The target is a response regulator receiver domain-containing protein from Chitinophaga, and the sequence shown may be just one domain of it. Its binding site is a largely hydrophobic helical surface bordered by loops.

Target sequence: MKHTILHADDDTMFSRMVKLVLEQGGFEVHNAYDGESAWMLFNKMSFDSCLLDIRMPGLNGIDLGERIRNADKEVPIIYLSGEDPVLVEKEVFGRGGGNGYVSKSFRMKDLKTLLNKHLDIHQKQFKKWI

Starting minibinder, 65 residues: MSAEAAKDFMEEMLIRLVEGRPPPSEEELERFRRLVRDIKSDGDPLGISDSARRLFEDFAALLLA

Folding the sequences together gives this model.
Amino acid sequence: MKHTILHADDDTMFSRMVKLVLEQGGFEVHNAYDGESAWMLFNKMSFDSCLLDIRMPGLNGIDLGERIRNADKEVPIIYLSGEDPVLVEKEVFGRGGGNGYVSKSFRMKDLKTLLNKHLDIHQKQFKKWI
Amino acid sequence: MSAEAAKDFMEEMLIRLVEGRPPPSEEELERFRRLVRDIKSDGDPLGISDSARRLFEDFAALLLA
């Protein structure tokens, strides 16, 4: 069974790149390009984890994370952001219900390490990917 | 080509290289390699975020190897 990821981010090119990269690693990725669409997908499907951008128009990532956490106390939520961690850390791990925070400055190979760290993903799967 | 058309080509080529269907022609591969070089030197004209550009460069390098 593939690990299924909800990725919420309004940067469509970034989201498409992340999907292509992660699906090479055996993940199943569903992109939503705004918070409301992401919320609708979360309620329509089952996800093993969520990757949330903080800055999205309308329902932002922290608001989305709060809704997800109210609905599911256990699903891993990883925030992706270009923001300085100091500026957003309290909301991410507080109201946002986050399990991890990742700067968007990463490279493709760093994504393997970040996912392994926050999502309890088997190292064997990442070795095949790389 | 327009910035939007270039972004569509970038994504289409990555998908085709991943799936192998239809395989890119040598002409398409050469255009794609040129686009990869151009983005490395200046990504701003296409309106691609730094985050997207970095992933694109790494993924393209892997697939073209």

The binder's first helix lies against target Met13, Arg16, Met17, Leu20 and Gln24. Its third helix covers target Phe14, Met17, Val18, Val21 and Met108 and reaches the loop from Lys104 to Arg107. All structures and outcomes here are computed, and none has been checked by experiment. Each step makes one or more replacements in the running best, initially the starting binder.

Q: What does F59M do in the third helix?

A: Predicted affinity increases greatly, and this becomes the running best. Binder Phe59 rested against target Leu20, Val21, Gln24 and Met108. Methionine gives up Gln24, keeps the others and adds target Met17, suggesting that a flexible chain fits this hydrophobic patch better than a rigid ring.

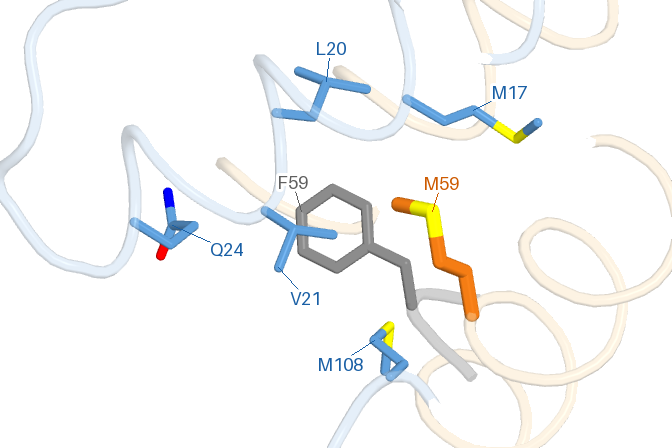
F59M, with the old side chain gray, the new one orange, and target Met17, Leu20, Val21, Gln24 and Met108 blue. Dashes in these pictures mark polar contacts in a single prediction; a bond that most other predictions lack is treated as absent in the text.

Q: How does M10I + S51V + L55V fare?

A: Predicted affinity decreases sharply, and the replacements are dropped. Binder Met10 touched target Met13 and Met17, Ser51 met target Phe14 and Lys104, and Leu55 nestled among target Phe14, Met17, Val18 and Met108. The variant cannot be placed reliably on the target, and no single replacement can be blamed.

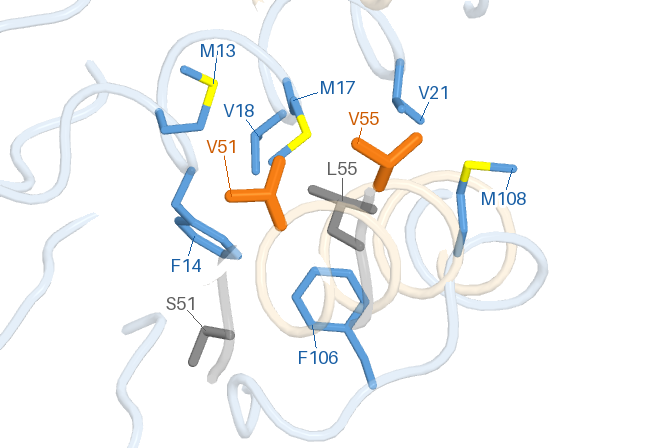
L55V + S51V overlaid on the earlier pose, near target Phe14, Met17, Val18 and Met108.

Q: What follows from R54A in the third helix?

A: Predicted affinity decreases, so binder Arg54 stays. It donated a hydrogen bond to the backbone of target Lys104, whereas alanine makes no lasting contact. The missing bond probably explains the cost.

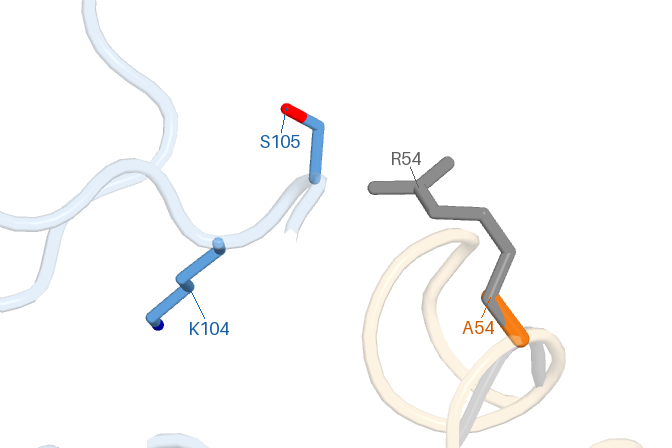
R54A beside target Lys104 and Ser105.

Q: And L55W, one position along?

A: There is a large decrease in predicted affinity, and leucine is retained. Binder Leu55 sat among target Phe14, Met17, Val18 and Met108, but with tryptophan no dependable binding arrangement emerges. The double ring may be too bulky for that space.

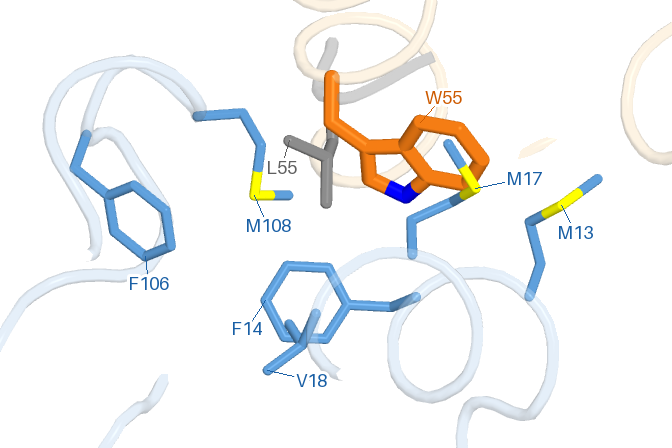
L55W among target Phe14, Met17, Val18 and Met108.

Q: What happens with S49H, in the loop before the third helix?

A: Predicted affinity decreases steeply, leaving the running best unchanged. Binder Ser49 formed a hydrogen bond with target Asp11, while the variant's position on the target is uncertain. Histidine can form hydrogen bonds too, so serine's small size or geometry likely matters.

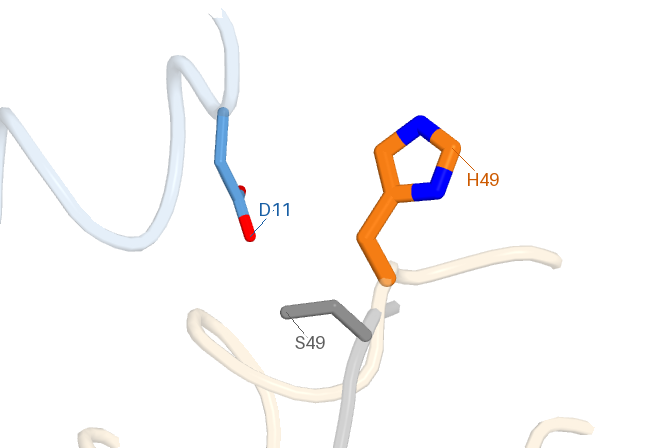
S49H overlaid on the earlier pose, beside target Asp11.

Q: Where does E11Q + S51H + L55V lead?

A: It greatly decreases predicted affinity and is set aside. Glutamine lacks the charge behind binder Glu11's salt bridge to target Arg16, while the other replacements enlarge one side chain and shorten another beside target Phe14. Any of these could contribute, and the modelled complex is too uncertain to show new contacts.

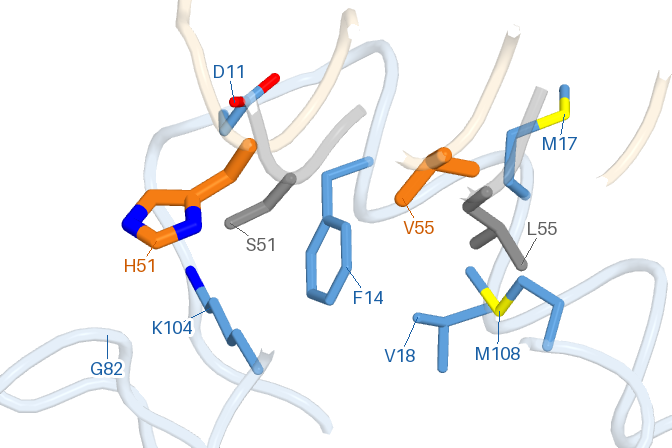
L55V + S51H near target Asp11, Phe14, Met17 and Lys104.

Q: What is the effect of L14M + V18D + L55I?

A: Predicted affinity decreases markedly, and none is kept. In the first helix, binder Leu14 touched target Met17 and binder Val18 touched target Gln24. The variant has no trustworthy placement. A new charge near a hydrophobic surface or altered branching at binder position 55 might be responsible, but the effects cannot be separated.

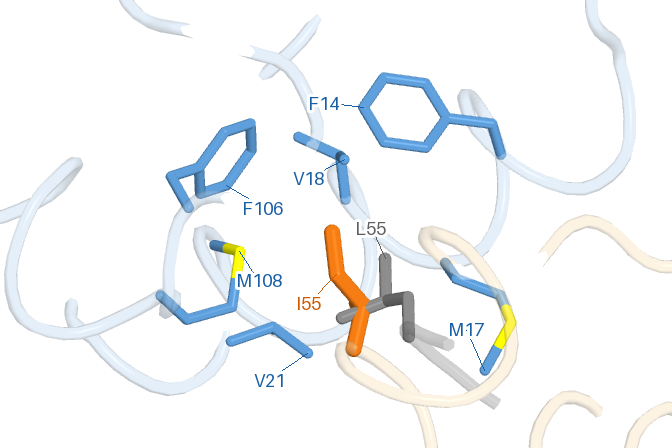
L55I among target Phe14, Met17, Val18 and Met108.

Q: How about E11R + I15R + A52V?

A: A large decrease in predicted affinity rules this set out. Binder Glu11 paired with target Arg16, Ile15 lay against target Leu20, and Ala52 sat by target Met13 and Phe14. Charge repulsion, lost hydrophobic contact and crowding are all plausible, though there is no reliable structure to check them against.

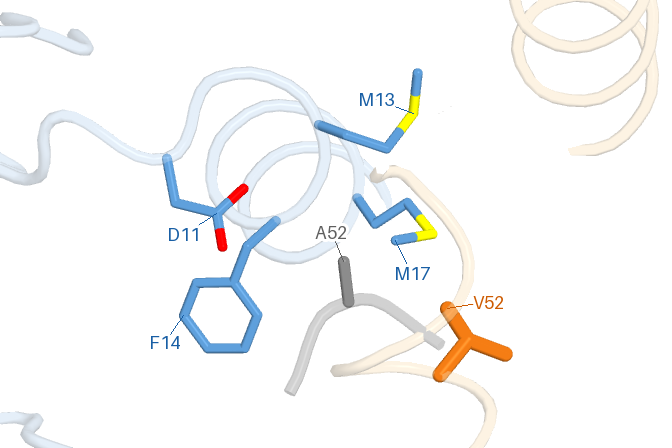
A52V overlaid on the earlier pose, near target Asp11, Met13, Phe14 and Met17.

Q: What comes of M10H + R54L + L55V?

A: Predicted affinity decreases heavily, and the running best stands. The set puts a more polar residue by target Met13 and Met17, removes the group that bonded to target Lys104, and shortens binder Leu55. No clear binding mode results. Every set containing L55V has fared poorly, but none isolates it.

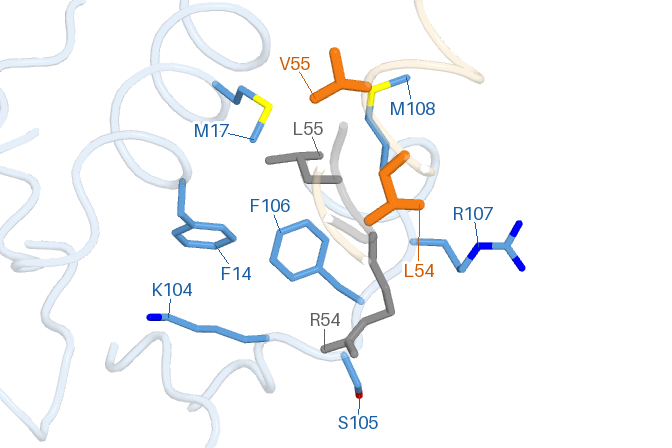
L55V + R54L overlaid on the earlier pose, near target Phe14, Met17, Lys104 and Met108.

Q: What does the charge reversal R54E do?

A: It decreases predicted affinity sharply and is not adopted. Glutamate's side chain cannot donate arginine's hydrogen bond to the target Lys104 backbone, and the binder's placement becomes uncertain. Since alanine cost less, a negative charge may be unwelcome near that loop's backbone oxygens.

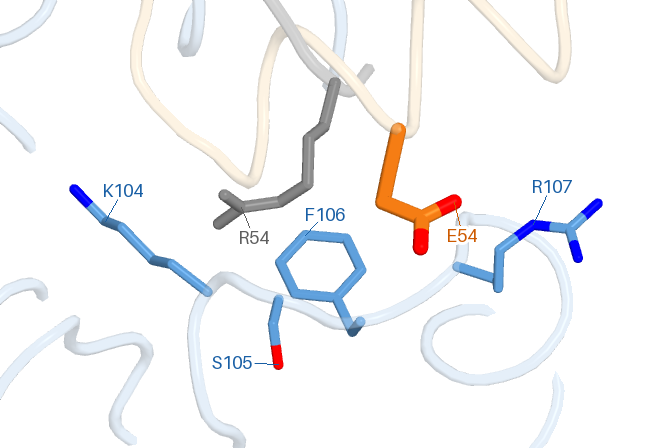
R54E beside target Lys104, Ser105, Phe106 and Arg107.

Q: How does the design respond to E11L + I15V + E57I?

A: Predicted affinity increases, and all three enter the running best. Binder Leu11 gives up the salt bridge but still touches target Arg16, and it adds target Met13, which binder Ile48 now also reaches. Binder Val15 keeps the contact with target Leu20, while position 57 has no persistent contact before or after. Better hydrophobic coverage of Met13 may explain the gain, though no replacement earns the credit alone.

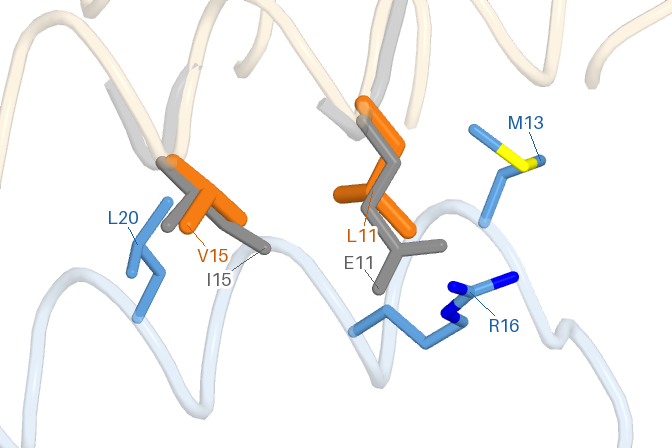
E11L + I15V against target Met13, Arg16 and Leu20.

Q: What about S41A, in a binder loop?

A: Predicted affinity is essentially unchanged, and serine stays. Neither side chain holds a contact with the target, which fits the neutral result.

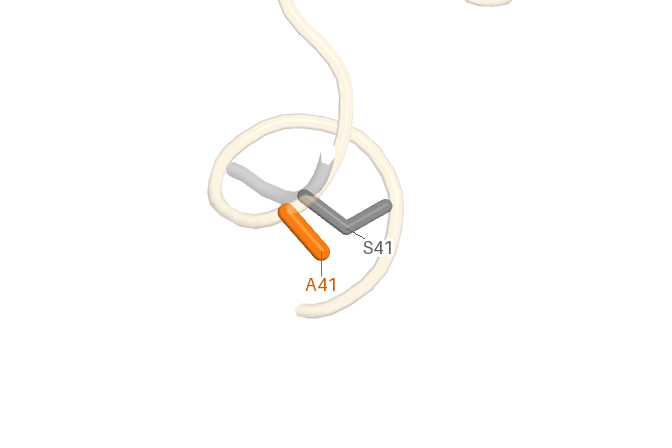
S41A, with no target residue near enough to draw.

Q: What happens with V18L + R54A + M59F?

A: Predicted affinity decreases, so the set is discarded. Binder Leu18 touches target Leu20 and Gln24 as valine did, Ala54 loses arginine's now faint contact with target Lys104 and Ser105, and Phe59 loses target Met17. Binder Asp58 gains some contact with target Arg107. The result agrees with the earlier single replacements at positions 54 and 59, leaving the effect of V18L unknown.

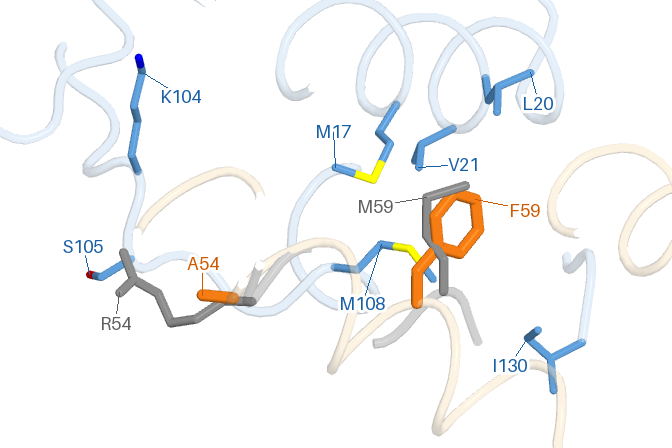
M59F + R54A near target Met17, Leu20, Val21, Lys104 and Met108.

Q: How does L14K fare in the first helix?

A: Predicted affinity decreases greatly, and leucine remains. Binder Leu14 leaned on target Met17, whereas the lysine variant finds no convincing fit. Burying a charge against this hydrophobic surface is probably costly.

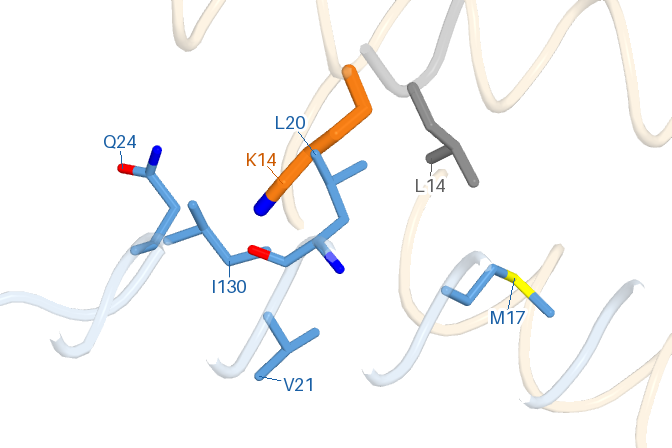
L14K overlaid on the earlier pose, near target Met17, Leu20 and Val21.

Q: What follows from S51A?

A: Predicted affinity holds about level, and the replacement is not carried forward. Alanine touches target Phe14 and Lys104 just as binder Ser51 did, so the hydroxyl appears dispensable.

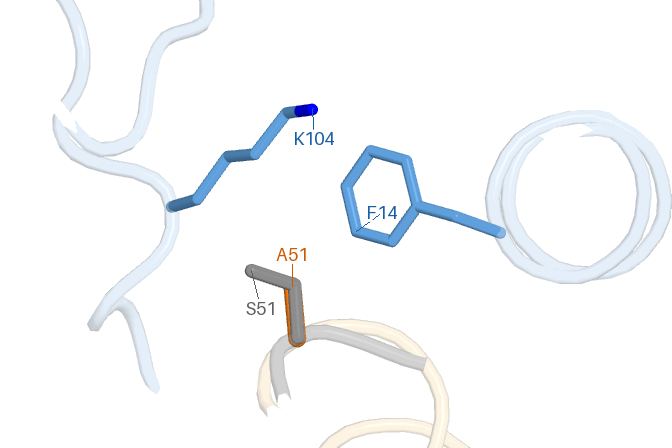
S51A beside target Phe14 and Lys104.

Q: What does F56W do in the third helix?

A: It brings a large decrease in predicted affinity, so phenylalanine is kept. Both rings touch target Met17, but in the variant binder Met10 loses target Met17 and binder Leu55 loses target Val18. The larger ring seems to disturb its neighbours' fit.

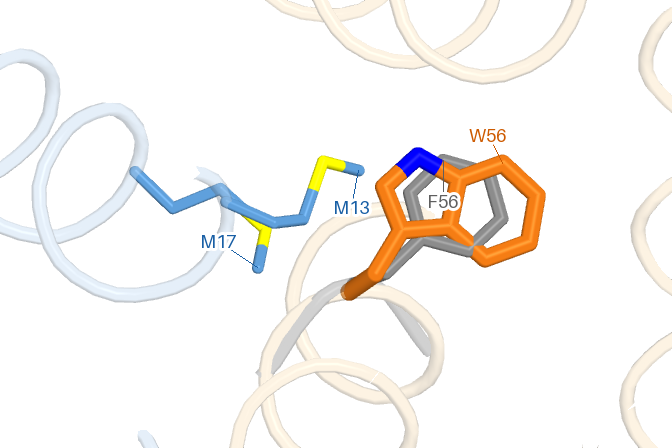
F56W beside target Met13 and Met17.

The overall best design carries E11L + I15V + E57I + F59M. Its interface is modelled with confidence, and its predicted affinity is far above that of the start.

Final sequence: MSAEAAKDFMLEMLVRLVEGRPPPSEEELERFRRLVRDIKSDGDPLGISDSARRLFIDMAALLLA

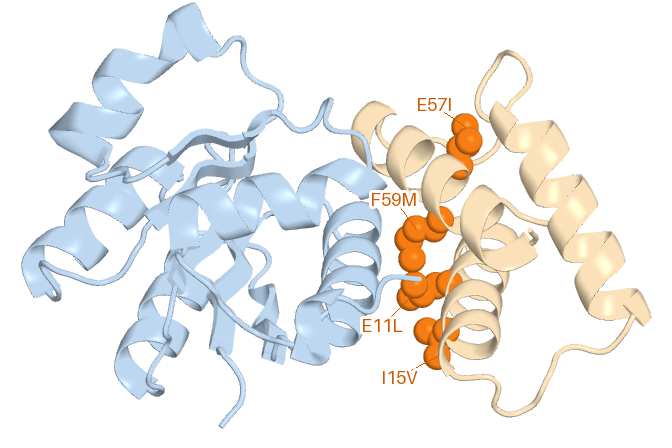
The final complex, with the target pale blue, the binder pale orange and side chains that differ from the start as orange spheres.

The predictions favor a binder that covers target Met13, Phe14, Met17, Leu20, Val21 and Met108 with closely fitted hydrophobic side chains. On the binder's third helix, that means leucine at 55, phenylalanine at 56 and, most clearly, methionine at 59. On its first helix, Met10, Leu14 and Val18 contribute alongside Leu11 and Val15, although those last two were favored only as part of a set.

Polar contacts border this core: binder Ser49 bonds to target Asp11, and binder Asp58 pairs with target Arg107 and bonds to the Met108 backbone. Arginine is preferred at binder position 54, even though its final contacts are too faint to explain why. Small residues appear to suit positions 51 and 52, with serine or alanine serving at 51. The predictions argue against tryptophan at 55 or 56, histidine at 49, lysine at 14, and glutamate or alanine at 54. With less certainty, they also disfavor valine or isoleucine at 55.